Researcher: The target is a GCN5 family acetyltransferase: MNQADTFSYRTKDLVIELATPEDYERVGELTAQSYFAAGHFETPEDSYLQFVRKVRERAEQAEIYVVRREAKIVGSMTLIQIGSDYADIALPGELEIRMLSVDPAAQRGGIGRAMVGATIERARSLPGINAVSLTTGSTWHSARALYESMDFVHVPQRDWVVPGTDISLVVYARKL

The starting design is a 68-residue minibinder: DPRADYDRLRRLLEDGEIHLFRGAVRRMLRRYPGDPEARELLYEILDRFPDRYPAEMDAARRMIAPAA

Folding the sequences together gives this model.
């Protein structure tokens, strides 16, 4: 039995739970807008920003979570296991975080930390999972500081560059 | 069987799913380490779509190339 439908994580005024189909359009908008607002893409029409909007397709192969504050979606992330087409850097035994986004209007309040905490708890509940992994931009210093503060370790031999750009992506992993 | 992975890679490219392609190449290389058939199939797929996604294909060639 898949336990994803019963998993939720609560901290302070935040609830993290699996997205439903009614959430998918908002998740796509939130993720694309927050990524563009972060200043790492030259145009909102970037093909990657369009790719993150394909939430329904992604939900067929990965667990998509929303963070709610007072019933409003203020964040989202995608948790992926090896075997999914969406697994980018995951190794066997790793739960990979992708497309972690926070509403720019809600940046304060520990939403990113809550999502990472929820991921660690979800990973502990999954058979065969013993680590969490992710990539982030090499110059995304606040994101890197967050992961390092939660015992993620940079794994330089796994780093890579986004094709056709100067964007370096660094890999972080955390053992459970 | 690397042919199944080849068929999936081909389908991803035909469907324009370029953002899923690199992960699929990485998975195939991990599943068939040092397998000359898998490597030949990977090079065949890259030669099939050279004009559509040149930066992505160049990056994939670097992942496939054996260590010197």
């Amino acid at each position: 039995m898949n336990q994803a439908d019963t998993f939720s994580y609560r901290t302070k005024d935040l609830v993290i739970e699996l997205a439903t189909p009614e959430d998918y359009e908002r998740v796509g908008e939130l993720t694309a807008q927050s990524y563009f607002a972060a200043g790492h893409f030259e145009t909102p029409e970037d093909s990657y920003l369009q790719f993150v909007r394909k939430v329904r397709e992604r939900a067929e192969q990965a667990e998509i979570y929303v963070v709610r504050r007072e019933a409003k979606i203020v964040g989202s992330m995608t948790l992926i296991q090896i075997g999914s087409d969406y697994a980018d850097i995951a190794l066997p035994g790793e739960l990979e975080i992708r497309m972690l986004s926070v509403d720019p209007a809600a940046q304060r309040g520990g939403i990113g930390r809550a999502m990472v905490g929820a991921t660690i708890e979800r990973a502990r509940s999954l058979p065969g999972i013993n680590a969490v992994s992710l990539t982030t931009g090499s110059t995304w210093h606040s994101a890197r500081a967050l992961y390092e503060s939660m015992d993620f370790v940079h794994v330089p031999q796994r780093d890579w560059v986004v094709p056709g750009t100067d964007i370096s992506l660094v890999v972080y992993a955390r053992k459970l | 069987d690397p042919r199944a992975d080849y068929d999936r890679l081909r389908r991803l490219l035909e469907d324009g799913e370029i953002h899923l392609f690199r992960g699929a190449v990485r998975r195939m290389l991990r599943r068939y380490p040092g397998d000359p058939e898998a490597r030949e199939l990977l090079y065949e797929i890259l030669d099939r779509f050279p004009d559509r996604y040149p930066a992505e294909m160049d990056a994939a060639r670097r992942m496939i190339a054996p260590a010197a």

How does it sit on the target?

Modeller: Mostly through helix 2. Binder H19 and L20 lie against target F51 and nearby tyrosines, while binder R22, R26, R27 and R30 follow the target loop from S84 to L91. Binder E17, in a loop, forms a salt bridge with target K54, and helix 4 rests on target P163. Every effect here comes from comparing computed interfaces, so neither structures nor outcomes are measured.

Researcher: What do E to Y at position 17 and R to T at position 30 do to the binder?

Modeller: Predicted binding is about unchanged, so the start remains the running best. Y17 gives up the salt bridge and only grazes target F51, K54 and E57, while the short T30 loses target L91. These losses don't explain the even result.

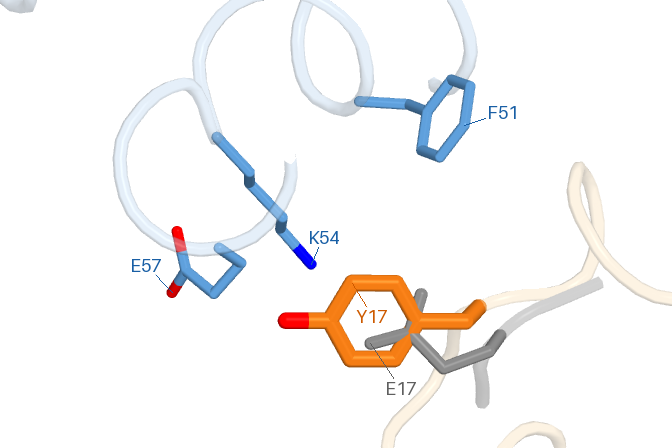
E to Y at position 17 beside target F51, K54 and E57, with the old side chain gray, the new one orange and target residues blue. Throughout, dashed lines are the polar contacts of just the one model drawn; the text goes by what most predictions agree on, which may be fewer bonds.

Researcher: What about A to S at position 24 with R to K at position 26?

Modeller: This step is predicted to boost binding greatly and becomes the running best. In helix 2, S24 adds a hydroxyl that hydrogen-bonds to target D85, where alanine had no lasting contact. K26 keeps the bond to target D88's backbone but loses arginine's salt bridge there and its contact with I89. Binder R22 now also bonds to that backbone, and binder R27 trades the backbone of target A87 for G83. The serine plausibly helps, though neither substitution is isolated.

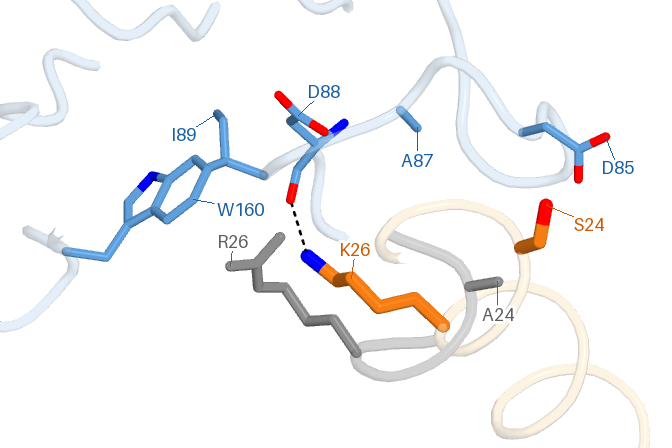
A to S at position 24 and R to K at position 26, with target D85, D88 and I89.

Researcher: And A to L at position 55 with E to F at position 56?

Modeller: They are predicted to diminish binding sharply and are dropped. Both original helix 4 residues lie against target P163, whereas the variant cannot be placed reliably. Larger hydrophobic side chains may not fit against that proline.

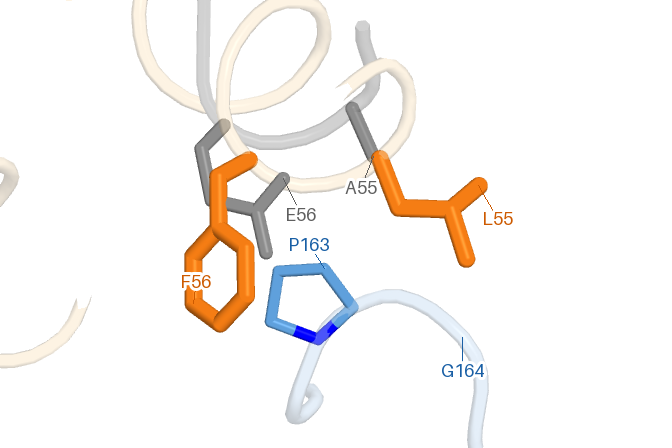
A to L at position 55 and E to F at position 56, near target P163 and G164.

Researcher: How do R to D at position 30 and P to A at position 66 fare?

Modeller: A large boost in binding is predicted, and both carry forward. R30 by now touches target I82, as does D30. Position 66, in helix 4, has no lasting contact either way. Binder R22 settles against target D88, and binder K26 against target D88 and I89, giving up its D88 backbone bond. Aspartate might ease repulsion along a positively charged helix, and alanine suits a helix better than proline, but both reasons are inferences.

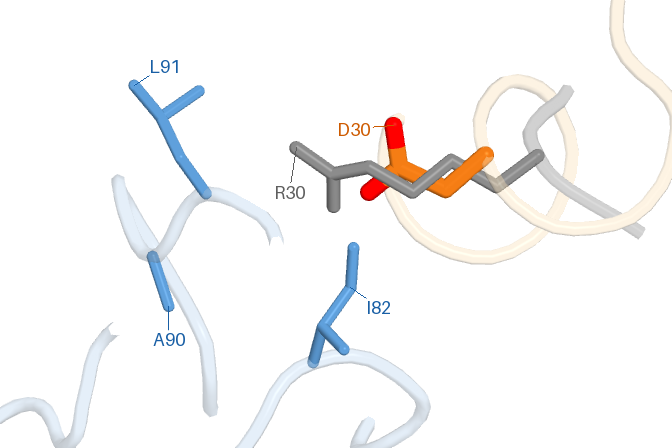
R to D at position 30, with target I82, A90 and L91.

Researcher: What follows from L to I at position 12 and E to Y at position 17?

Modeller: Binding is predicted to diminish greatly, so the running best stays. L12, in helix 1, only brushes target D85, and E17 pairs with target K54. The variant has no dependable placement. Y17 was tolerated earlier, so the branched isoleucine, the combination or the changed background could be responsible.

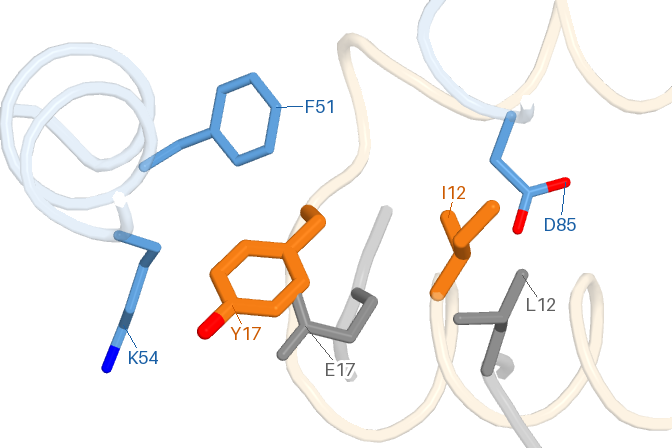
L to I at position 12 and E to Y at position 17, near target F51, K54 and D85.

Researcher: And L to A at position 12 with E to I at position 17?

Modeller: This pair is also predicted to diminish binding greatly and is discarded. No clear binding arrangement emerges. Isoleucine cannot form E17's salt bridge with target K54, and alanine may remove support that L12 gives the binder's own fold.

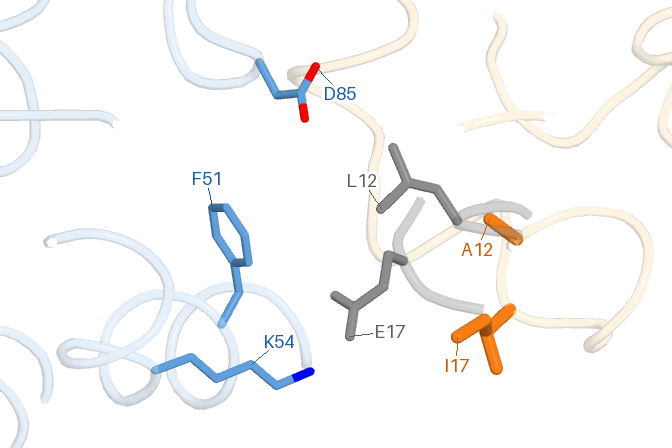
L to A at position 12 and E to I at position 17, overlaid on the earlier pose beside target F51, K54 and D85.

Researcher: What happens with H to Y at position 19 and K to R at position 26?

Modeller: The step is predicted to diminish binding sharply and isn't kept. Y19 retains histidine's contacts with target S47, Y48 and F51, and bonds to Y48's backbone. K26 by now lies along target D88, I89 and A90, bonding to A90's backbone. R26 adds a backbone bond to target A87 but loses the packing against A90, and binder R22 stops resting against target D88. Such modest changes don't explain so large a drop.

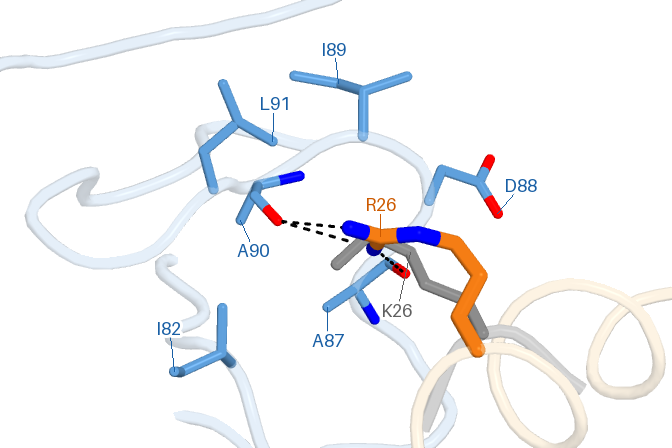
K to R at position 26, with target A87, D88, I89 and A90.

Researcher: How about E to R at position 17 and L to F at position 20?

Modeller: Predicted binding is greatly diminished, and the running best stands. The variant's position on the target is uncertain. Arginine would put a positive charge by target K54, and phenylalanine may crowd the space leucine fills among target F51, D85 and Y86.

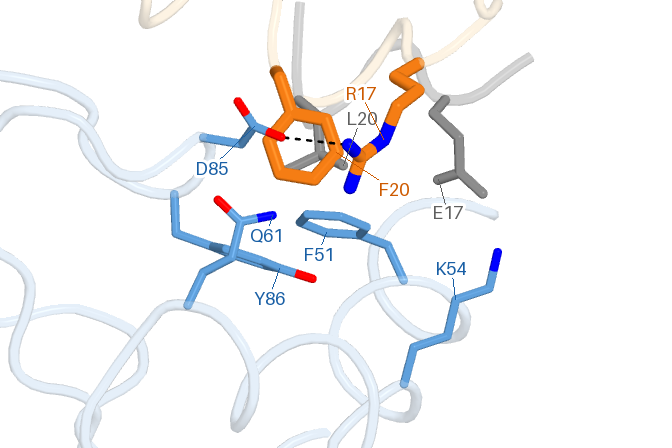
E to R at position 17 and L to F at position 20, with target F51, K54, D85 and Y86.

Researcher: What of L to I at position 12 with R to Y at position 22?

Modeller: That is predicted to diminish binding, so neither is retained. R22 bonds to target D88's backbone and lies against D88 and W160. Y22 keeps W160 and reaches P163 but lets go of D88. The binder shifts, with helix 1 residues R8, R11 and I12 engaging target D85, while binder E17 loses target K54 and binder S24 loses its bond to D85. The new contacts apparently don't repay the lost ones.

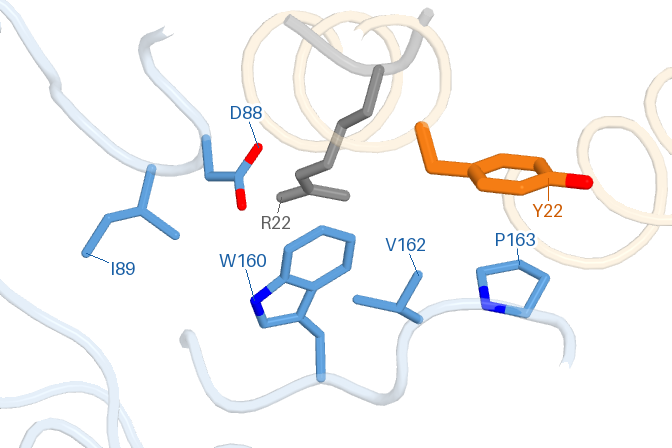
R to Y at position 22, with target D88, W160 and P163.

Researcher: And K to H at position 26 with R to D at position 27?

Modeller: They are predicted to diminish binding severely and are left behind. In the running best, K26 follows target D88 to A90, while R27 hydrogen-bonds to target Q61 and G83's backbone and forms a salt bridge with D85. The variant finds no convincing fit. Losing positive charge and adding a carboxylate probably suits this acidic loop poorly.

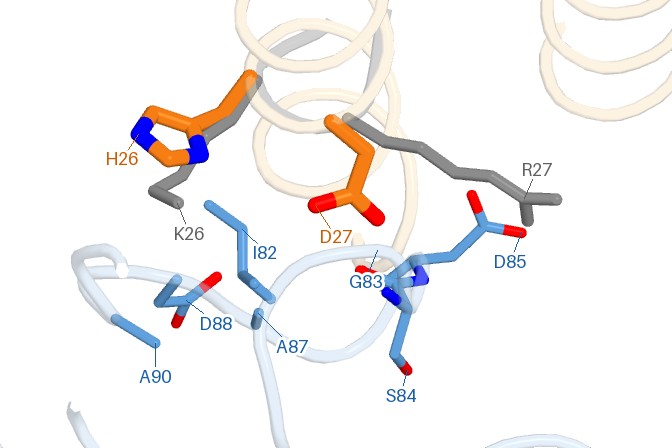
K to H at position 26 and R to D at position 27, overlaid on the earlier pose beside target G83, D85, D88 and A90.

Researcher: What do R to F at position 8 and E to D at position 17 give?

Modeller: Greatly diminished predicted binding, leaving the running best in place. R8, in helix 1, has a salt bridge with target D85, which F8 merely skims. The shorter D17 still pairs with target K54. Binder R22 gains a salt bridge with target D88, but binder R27 loses its bonds to target Q61 and G83. Removing R8's charge is a plausible cause, though it isn't isolated.

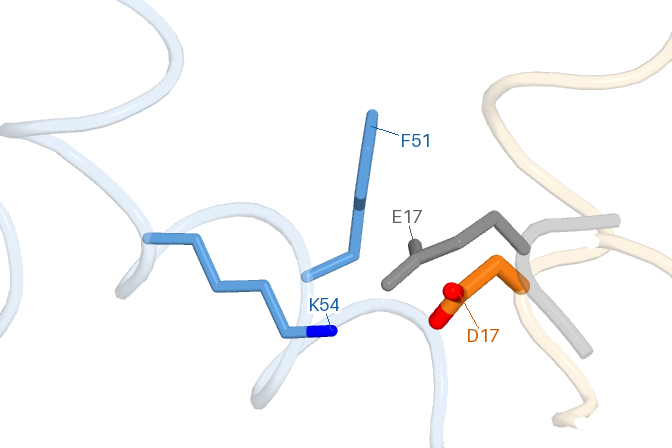
E to D at position 17, with target F51 and K54.

Researcher: What about P to A at position 50 and E to H at position 56?

Modeller: This step is predicted to boost binding and becomes the running best. Position 50, in helix 3, makes no lasting target contact before or after, and H56 rests on target P163 as glutamate did. Binder R27 loses its bond to target Q61. The contacts don't explain the gain, although alanine might steady the helix, or histidine's ring might sit well against proline.

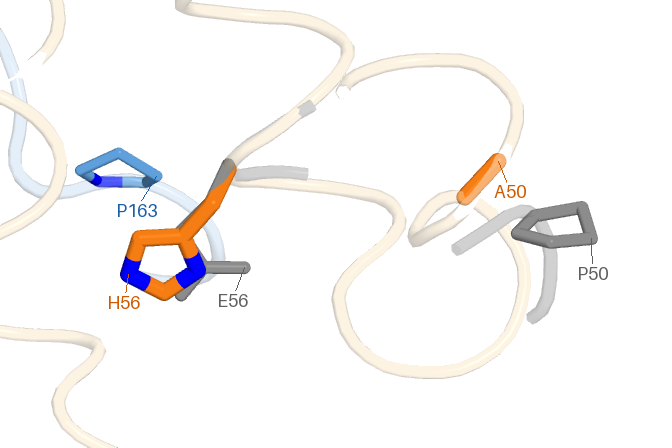
P to A at position 50 and E to H at position 56, with target P163.

Researcher: How do R to M at position 8 and R to I at position 22 fare?

Modeller: Binding is predicted to diminish greatly, so both arginines stay. R8 pairs with target D85, and R22 spans target D88 and W160. The variant has no trustworthy placement, perhaps because hydrophobic side chains offer those aspartates neither charge nor hydrogen bonds.

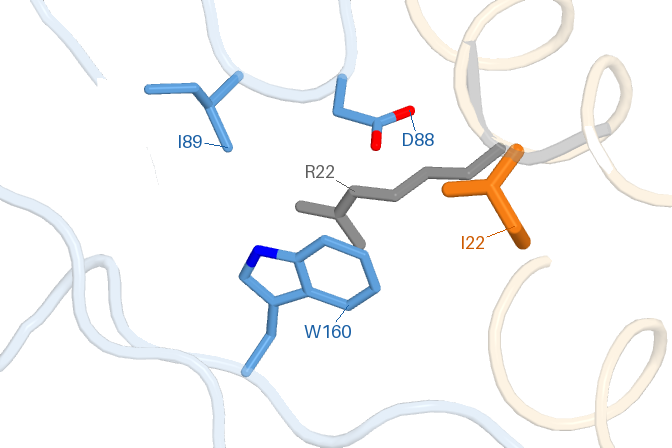
R to I at position 22, overlaid on the earlier pose beside target D88, I89 and W160.

Researcher: And R to Q at position 8 with L to F at position 20?

Modeller: These too are predicted to diminish binding sharply and are dropped. How the variant sits is unresolved. Glutamine cannot replace the salt bridge to target D85, and phenylalanine may again fit poorly beside target F51 and Y86. Either could account for the loss.

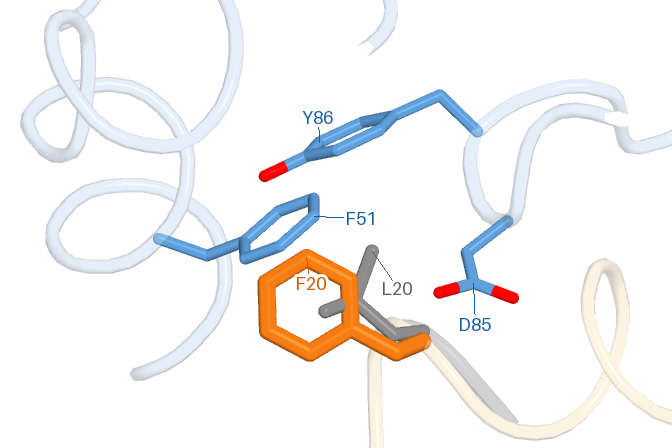
L to F at position 20, with target F51, D85 and Y86.

Researcher: What comes of S to K at position 24 and D to G at position 30?

Modeller: The pair is predicted to diminish binding greatly and isn't adopted. K24 replaces serine's hydrogen bond to target D85 with a salt bridge and packing, but binder R8 loses its own bridge there, suggesting competition. G30 gives up target I82, and binder K26 no longer packs against target A90.

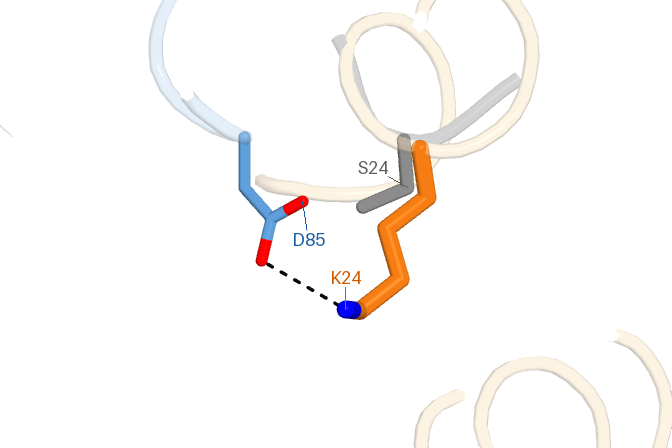
S to K at position 24, with target D85.

Researcher: And K to R at position 26 with D to G at position 30?

Modeller: Predicted binding is essentially level, so the running best holds. R26 bonds to the backbone of target A87 and I89 as well as lysine's partner A90, while G30 again loses target I82. Since both are tolerated here, suspicion for their earlier losses falls on their companions, binder Y19 and K24, though neither appears alone.

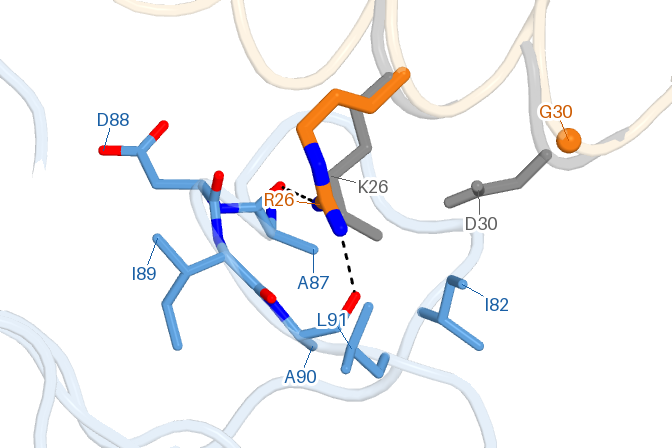
K to R at position 26 and D to G at position 30, with target I82, A87, I89 and A90.

Researcher: Which design is best overall?

Modeller: The one carrying S24, K26, D30, A50, H56 and A66, which together are predicted to boost binding greatly over the start, with a confidently modelled interface: DPRADYDRLRRLLEDGEIHLFRGSVKRMLDRYPGDPEARELLYEILDRFADRYPAHMDAARRMIAAAA

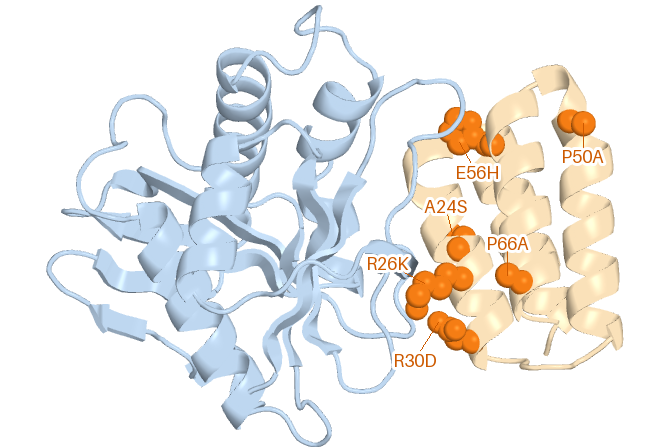
The whole final complex, with the target pale blue, the binder pale orange and side chains that differ from the start as orange spheres.

Researcher: So what does this target want from a binder?

Modeller: The predictions favor positive side chains along the target's acidic loop, with binder R8 and R27 at target D85, and binder R22 and K26 around target D88. They also favor a small hydrogen-bond donor at binder position 24. Binder H19 and L20 cover the aromatic patch around target F51, binder E17 pairs with target K54, though it isn't always essential, and binder A55, H56 and A59 meet target P163. Binder position 30 is more permissive.

They disfavor stripping those positive charges, lysine at 24, larger aromatics at 19 or 20, and bulky hydrophobics at 55 and 56 together. Because the substitutions come in pairs, each single-position preference remains an inference.